The binding site on ATP-dependent Clp protease proteolytic subunit 1 from Paraburkholderia xenovorans posed a mixed chemical problem: a glycine-rich loop offered mostly backbone, while the neighbouring helices set nonpolar side chains among charges of both signs. Variants of a 94-residue minibinder were ranked against this surface. All structures and outcomes were computed rather than measured, with each mutant judged from its predicted interface.

Target sequence: MHSSYPTITGLGLVPTVIEQSGRGERAYDIYSRLLRERIVFLVGPVNEQSASVIVAQLLFLESENPDKDISFYINSPGGSVYDGLAIYDTMQFIKPEVSTLCTGFAASMGTFLLTAGQRGKRYALPNARIMIHQPSGGSQGTAADVEIQAKEVLYLRERLNAMMAERTGRSIEEIARDTDRDNFMSAHAAKTYGLVDEVLETRAALGASPHLHDR

Starting binder sequence: MKPLFAEVVDADDDGVLFRLSDGRRIYVRPRNVVKLLKEGGDLALIFKDEDGDAYFYPFTDPDAEDVPDEYSGPERYARALRLAIRFARRLLAR

Co-folded model of the target and the binder:
């Protein structure tokens, strides 16, 4: 089972909502209903399954309306760098602007995607925790095979640090220093650091760019 | 190849103690070091366990761009490991 929705394999149930219309009642799972409002969720790890669904949803929403914003809600510890980059590149590729909102937690590639939202439209709720760090290593095998993997990880670290520097306005040196260990931030600290643009206390704080009131 | 992740647990003047994601611990001394890679400001220590399997640990050092591409002579692995020890001690001090 895979999904960009927070529906996880096993015992979780996705609530059904009933919508009244001029033609009667229609039933949706909650996430399908919210997708109609151009809301995409990353809840849980970044991996092949979550990335493929999110990419598909972003492309679908572009095809539905290339001129309306997409809202991307993030509660994620991160995960696969490659799968995270697939989401990142799609966010930059499509025509609609993508706003981001951290709900609860963003770490590692989750934080990377949080910062990847449209400048000026990257948000966190007040009690969100946001963490940055460098990619892990480890790999097992022969020395020659491990050397190949190590070179790839070093390339990714350099690339991700450069992208983070660009997204935050900080130097690559600052990013490298600040990520050589797990670095947890409050929502307000993350705003000061440049990871997000605003901390939203209430829905009214969205002001000039309301997303959810159109649903 | 099975990917395992390594994290620093401890460090002393002679080596770094890593824990792998499967719970095993490896104390890396100069004799365990295979190579040190560098890319800009980033480094990766490549080391072996007693069974001959290799692993890597990426880290940074403020002087990384000044690190020679290769050390020669009998102390090459000790020198490479000293950079990793310095990083590990900085990491553990927080």
């Amino acid at each position: 089972m895979h999904s960009s929705y927070p529906t996880i394999t096993g015992l979780g149930l996705v609530p059904t909502v009933i919508e009244q219309s001029g033609r009667g009642e229609r039933a949706y799972d909650i996430y399908s209903r919210l997708l109609r409002e151009r809301i995409v969720f990353l809840v849980g790890p970044v991996n092949e399954q979550s990335a493929s669904v999110i990419v598909a949803q972003l492309l679908f929403l572009e095809s539905e309306n290339p001129d309306k914003d997409i809202s991307f809600y993030i509660n994620s510890p991160g995960g696969s760098v490659y799968d995270g980059l697939a989401i990142y590149d799609t966010m930059q590729f499509i025509k609609p602007e993508v706003s981001t909102l951290c709900t609860g937690f963003a770490a590692s590639m989750g934080t990377f995607l949080l910062t990847a939202g449209q400048r000026g439209k990257r948000y966190a709720l007040p009690n969100a925790r946001i963490m940055i760090h460098q990619p892990s290593g480890g790999s097992q095998g022969t020395a020659a095979d491990v050397e190949i993997q190590a070179k790839e990880v070093l390339y990714l670290r350099e690339r991700l640090n450069a992208m983070m520097a660009e997204r935050t306005g900080r130097s690559i040196e600052e990013i490298a220093r600040d990520t050589d260990r797990d670095n947890f931030m409050s929502a307000h600290a993350a705003k000061t650091y440049g990871l997000v643009d605003e901390v939203l206390e209430t829905r009214a704080a969205l002001g000039a760019s309301p997303h959810l009131h159109d649903r | 190849m099975k990917p395992l992740f390594a994290e620093v647990v401890d460090a002393d003047d002679d080596g770094v103690l890593f824990r792998l994601s499967d719970g095993r611990r490896i104390y890396v001394r100069p004799r365990n070091v295979v190579k040190l890679l560098k890319e800009g400001g980033d480094l990766a220590l490549i080391f072996k366990d007693e069974d001959g399997d290799a692993y890597f640990y990426p880290f940074t050092d403020p002087d990384a761009e000044d690190v020679p591409d290769e050390y020669s002579g009998p102390e090459r692995y000790a020198r490479a490991l000293r950079l990793a020890i310095r990083f590990a001690r900085r990491l553990l001090a927080r």

In the starting design, the first running best, binder Leu4, Ala54 and Phe56 made backbone hydrogen bonds to the target loop, and binder Lys35 formed a salt bridge with target Glu147. Throughout, residues numbered above 94 are the target's and the rest are the binder's.

The first mutant combined E39Y and F56W. Glu39 had rested against target Leu154, while Phe56 lay between the Gly137 to Ser139 loop segment and helical Val146, Gln149, Ala150 and Val153. This binder was predicted to underperform the running best. Tyr39 hydrogen-bonded to Glu158, and Trp56 bonded to Ser139 but lost Gln149. The larger indole may have fitted less well, although the two effects were not separated.

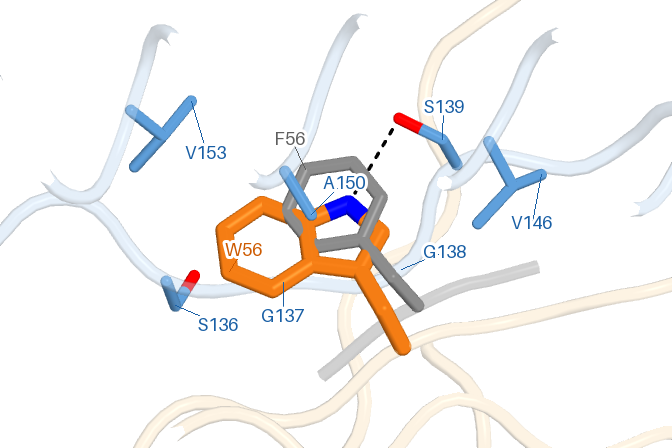
F56W, with the old side chain gray, the new one orange and target residues blue, including Ser139, Val146 and Val153. Throughout, dashed lines are the polar contacts of just the one model drawn; the text follows the consensus of the predictions, so the two can differ.

The next mutant carried F5E, D42F and F56A. Phe5 had grazed the target loop, Asp42 had paired with Arg157 close to the like-charged Glu158, and Phe56 had spanned loop and helix. Predicted affinity was roughly maintained, and the running best stood. Ala56 kept only faint contact, but Glu5 hydrogen-bonded to Ser136 and Phe42 lay against Arg157, Glu158, Asn161, Ile172 and Ala176. These additions may have offset the missing ring.

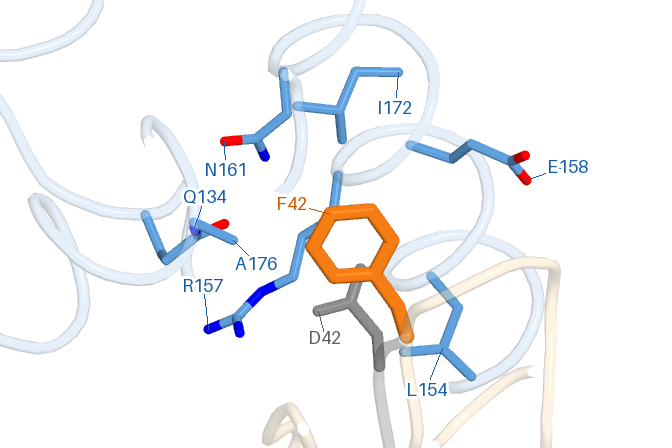
D42F beside target Arg157, Glu158, Asn161, Ile172 and Ala176.

D42F was then joined by M1S and P3H, replacing the Arg157 partner and two residues that skimmed target Ser139. This variant was modelled to bind about as tightly as the running best and was not retained. Phe42 again covered the helical surface and His3 bonded to the Gly138 backbone, but Phe56 lost its own bond to Gly138 and Pro58 left the loop. Gains and losses plausibly cancelled.

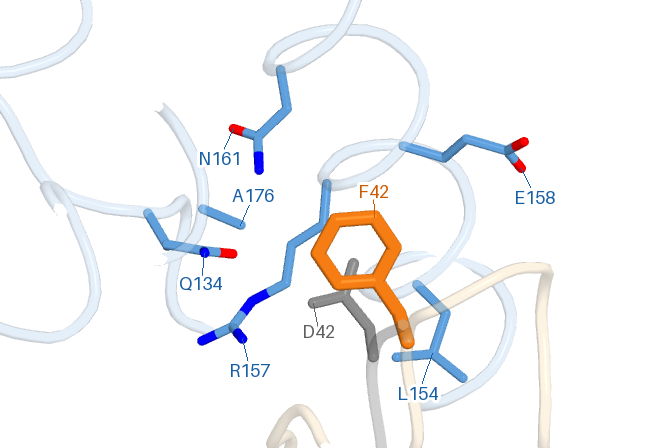
D42F with target Arg157, Glu158, Asn161 and Ala176.

A6Y and F56N changed an alanine at the edge of target Gly137 and Gly138, and the ring between loop and helix. The prediction flagged a large affinity loss. The binder could not be placed reliably, so no new contacts could be read. A small polar amide was probably a poor substitute against Val146, Ala150 and Val153, though the bulk of Tyr6 could also have contributed.

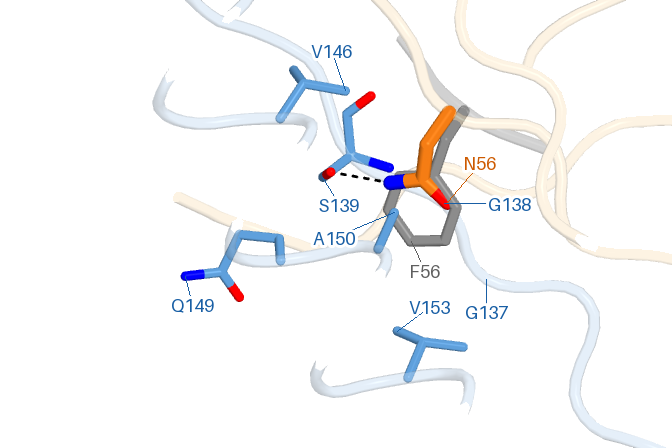
F56N near target Gly138, Val146, Ala150 and Val153.

Y55F and F56A altered adjacent aromatics, with Tyr55 having leaned on target Gln140 and Phe56 on both loop and helix. The binder carrying them was predicted to fall far short of the running best, and its position on the target was uncertain. Because F56A had been tolerated alongside F5E and D42F, the cost of removing the ring appeared to depend on the accompanying mutations.

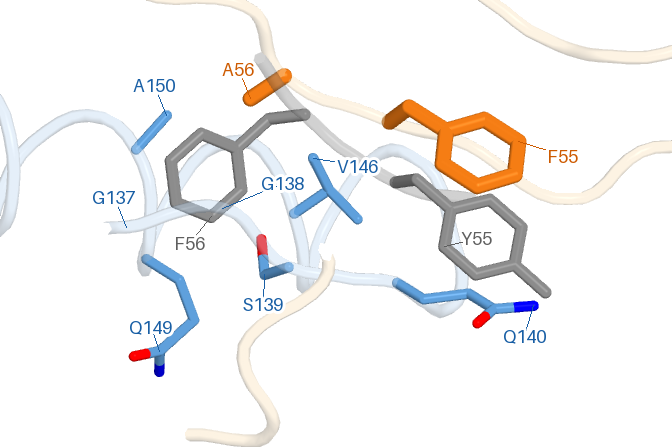
Y55F and F56A with target Gly138, Ser139, Gln140 and Val146.

G41Y added a ring at a loop position without stable target contact, while F56L replaced the ring facing Val146, Ala150 and Val153. Computed affinity decreased sharply relative to the running best, and no dependable binding geometry emerged. Leucine may have lacked the reach and flat face of phenylalanine, or the binder loop may have needed the flexibility of glycine.

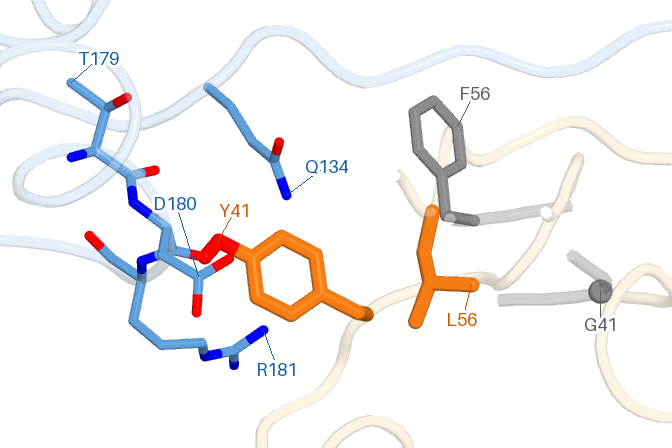
G41Y and F56L, with the old binder laid onto the new pose, near target Gln134, Thr179, Asp180 and Arg181.

D42S and F56Q removed the carboxylate paired with target Arg157 and the ring lying along the glycine-rich loop. This variant was expected to bind about as tightly as the running best, which stayed in place. Ser42 hydrogen-bonded to Glu158, while Gln56 touched Gly137, Val146 and Ala150 and bonded to Ser139. Relief of charge repulsion near Glu158 may have compensated for reduced packing at position 56.

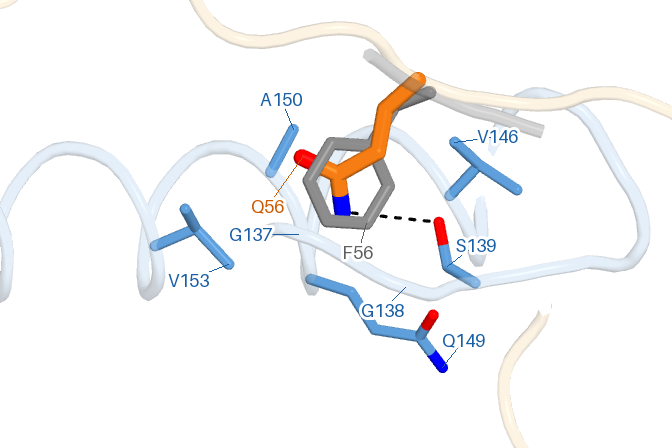
F56Q among target Gly137, Ser139, Val146 and Ala150.

F5E and T60Y changed two marginal contacts, Phe5 near target Ser136 to Gly138 and Thr60 near Arg157 and Asp180. The pair registered a predicted affinity gain and became the running best. Glu5 remained peripheral, whereas Tyr60 reached Glu173 and Ala176. The longer aromatic side chain probably extended the interface onto this helix, although neither mutation was tested alone.

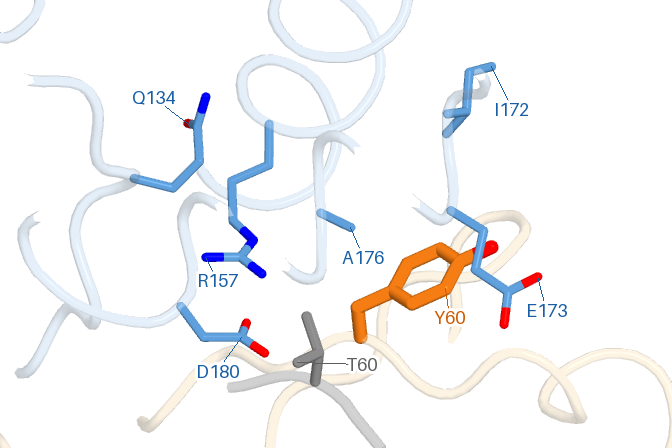
T60Y with target Arg157, Glu173, Ala176 and Asp180.

On that background, P3H and D42N replaced a proline with no persistent contact and the aspartate bridged to target Arg157. The resulting binder was predicted to outperform the running best, and both mutations were carried forward. His3 only brushed Gly138 and Ser139, while Asn42 hydrogen-bonded to both Arg157 and Glu158. A neutral amide can donate and accept hydrogen bonds, which may have suited these adjacent opposite charges.

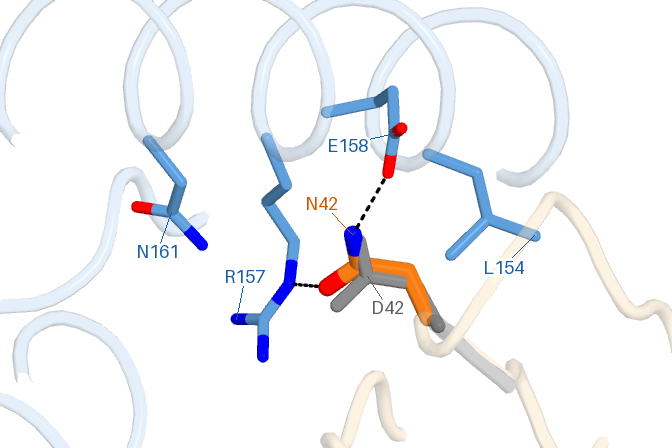
D42N beside target Leu154, Arg157, Glu158 and Asn161.

D53N and L91R came next. Asp53 had hydrogen-bonded to target Gln140, and Leu91 had lain against Asp180 and Arg181. Modelled affinity was essentially unchanged, so the running best remained. Asn53 kept contact with Gln140 without the hydrogen bond, and binder Lys2 lost its backbone bond to that residue. Arg91 formed a salt bridge with Asp180 but approached Arg181, so attraction and repulsion may have balanced.

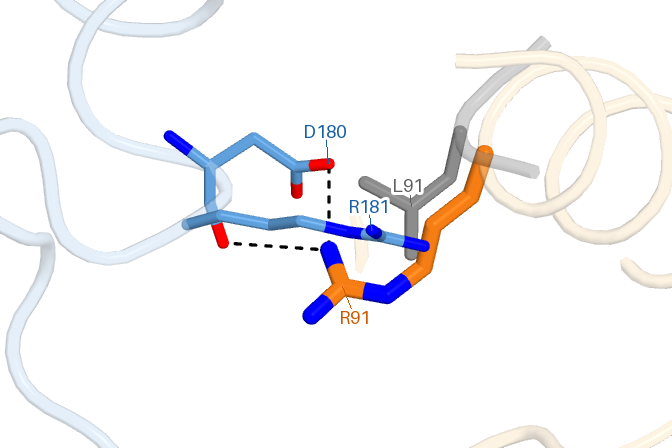
L91R next to target Asp180 and Arg181.

A44W enlarged a small residue facing target Leu154, and F56Q again replaced the ring between loop and helix. This variant was predicted to bind far less tightly than the running best, with no trustworthy placement on the target. Since Gln56 had been tolerated alongside D42S, crowding by Trp44 was a plausible cause, perhaps compounded by loss of the phenyl ring.

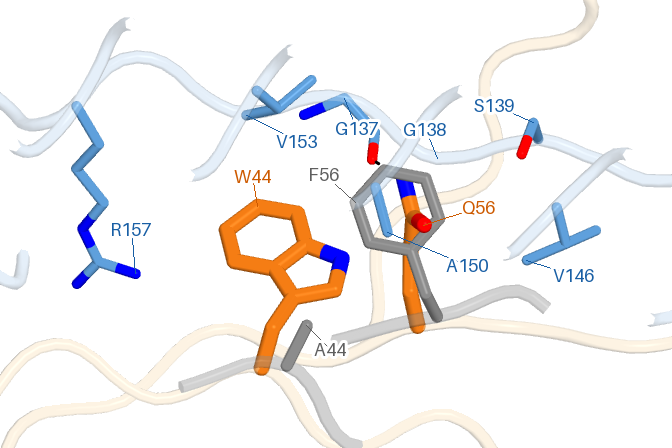
A44W and F56Q with target Ser139, Val146, Ala150, Val153 and Arg157.

E39R, D53N and Y71L were introduced together. Glu39 had touched target Leu154, Asp53 had bonded to Gln140, and Tyr71 had made no lasting contact. The calculation flagged a slight affinity gain, and this mutant became the running best. Arg39 lay along Leu154 and Tyr155 and formed a salt bridge with Glu158, which lost its bond to Asn42. Asn53 merely grazed Gly141, Leu71 stayed off the interface, and Phe56 regained its backbone bond to Gly138. The new charge pair was the likeliest contributor, though it was not isolated.

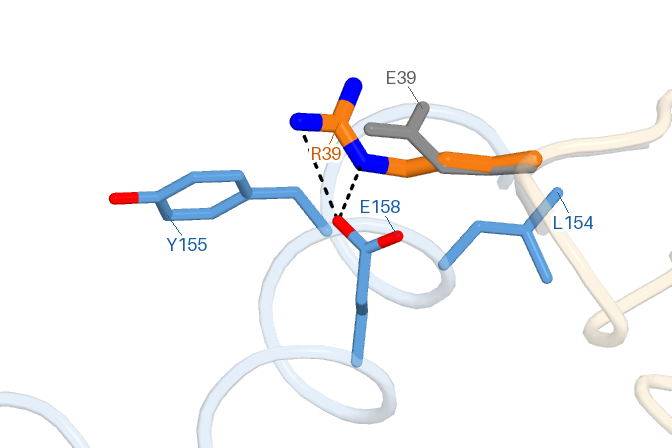
E39R alongside target Leu154, Tyr155 and Glu158.

F56L and P58Y changed two residues that each spanned the target loop and helix, with Pro58 touching Ser136, Gly137, Val153 and Arg157. This binder was computed to underperform the running best. Leu56 retained only Val146 and Ala150, and Tyr58 lay along the helix from Ala150 to Arg157. Both positions had thus let go of the glycine-rich loop, a loss that the added helix contact apparently did not repay.

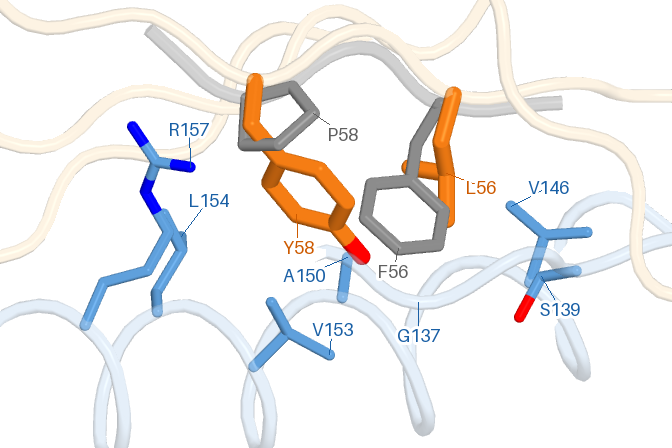
F56L and P58Y with target Gly137, Val146, Ala150, Val153 and Arg157.

L43M and Y60L replaced a leucine scarcely reaching target Leu154 and the tyrosine covering Ile172, Glu173 and Ala176. Predicted affinity decreased, and the running best was kept. Met43 stayed marginal, Leu60 reached only Ala176, and binder Asp63 came near the like-charged Glu173. Phe56 also lost its bond to Gly138. Together with the earlier T60Y mutant, this suggested that the reach of tyrosine mattered at position 60.

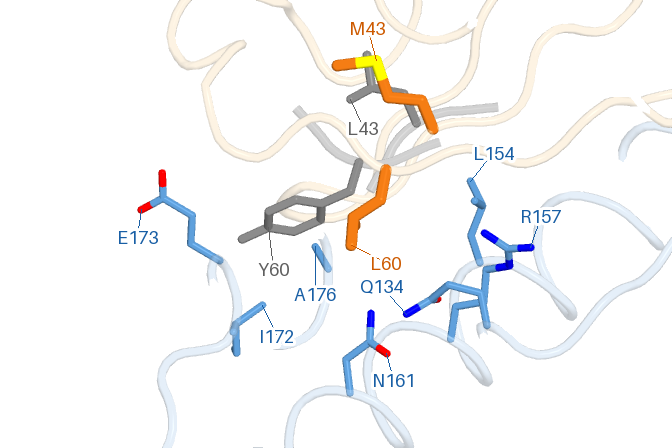
L43M and Y60L near target Leu154, Ile172, Glu173 and Ala176.

L4V and P58A shortened Leu4, by then only skimming target Gly137 to Ser139, and removed the proline ring spanning Ser136, Gly137, Val153 and Arg157. The variant was modelled to bind about as tightly as the running best and was set aside. Val4 made a backbone hydrogen bond with Ser139 and touched Gln140, while Ala58 kept only Arg157. Closer pairing at the binder's N terminus may have balanced the lost packing.

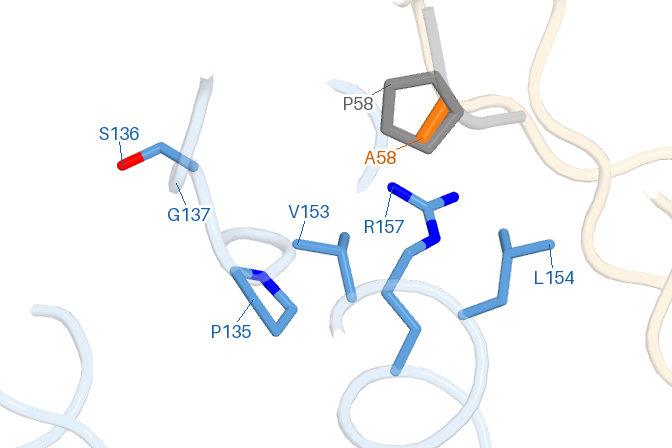
P58A with target Ser136, Gly137, Val153 and Arg157.

L4V was then paired with M1S. Met1 had rested on target Gln149, and Leu4 had lain loosely beside the loop. The prediction flagged an affinity gain, making this the running best. Ser1 hydrogen-bonded to Ser139, Val4 again paired with the Ser139 backbone, and His3 bonded to the Gly138 backbone, although the Asn42 bond to Arg157 and the Phe56 bond to Gly138 were lost. The N-terminal bonds probably outweighed these losses. Each mutation had previously appeared in a neutral mutant, so any benefit seemed to depend on context.

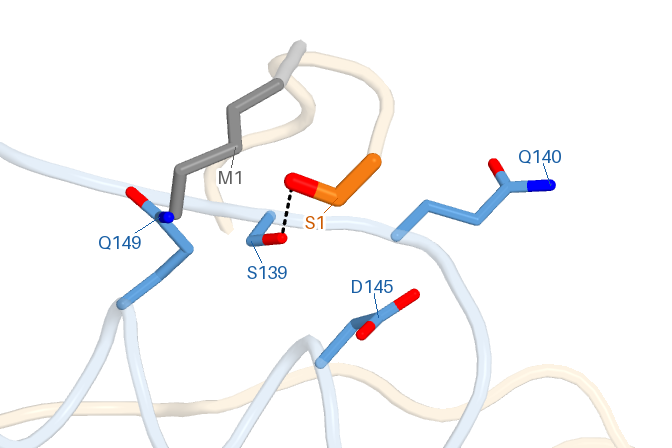
M1S, with the old binder laid onto the new pose, beside target Ser139, Gln140, Asp145 and Gln149.

S1Q and F59W replaced the serine bonded to target Ser139 and a phenylalanine at the fringe of Arg157. The binder carrying them was predicted to match the running best and was not adopted. Gln1 touched Ser139, Asp145 and Gln149 and bonded to the Val146 backbone, while Trp59 remained peripheral. One polar contact had apparently been traded for another.

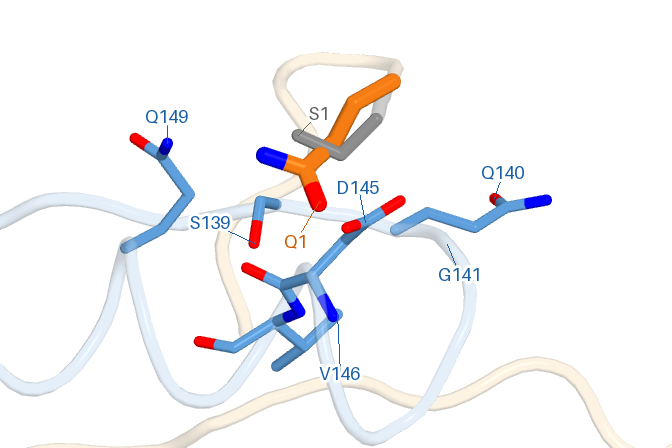
S1Q among target Ser139, Asp145, Val146 and Gln149.

The overall best design carried M1S, P3H, L4V, F5E, E39R, D42N, D53N, T60Y and Y71L. It was predicted to bind far better than the starting design, and its interface was modelled with confidence.

Final binder sequence: SKHVEAEVVDADDDGVLFRLSDGRRIYVRPRNVVKLLKRGGNLALIFKDEDGNAYFYPFYDPDAEDVPDELSGPERYARALRLAIRFARRLLAR

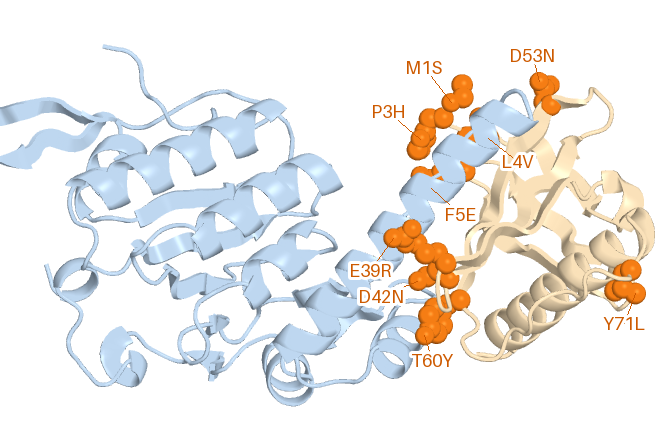
The whole final complex, with the target pale blue, the binder pale orange and side chains that differ from the start as orange spheres.

Overall, the predictions favored a binder that met the target's Ser136 to Gly141 loop with hydrogen bonds. Binder Lys2, Val4 and Ala54 supplied these through their backbones, supported by polar Ser1, His3 and Glu5. Phenylalanine was the preferred residue at position 56, lying between that loop and target Val146, Ala150 and Val153. Around it, binder Leu37, a small Ala44 and Pro58 covered the helix, and Tyr60 extended the interface to Glu173 and Ala176. The favored design also placed positive Lys35 and Arg39 opposite target Glu147 and Glu158, and had a neutral amide at position 42, although Asn42 held no firm contact in the final model.

The predictions argued most strongly against replacing Phe56: no such mutant improved on the running best, and those that held level had also replaced Asp42. With less certainty, because the mutations came in combinations, they disfavored bulky residues at binder positions 44 and 58, leucine in place of Tyr60, and an acidic side chain beside target Glu158.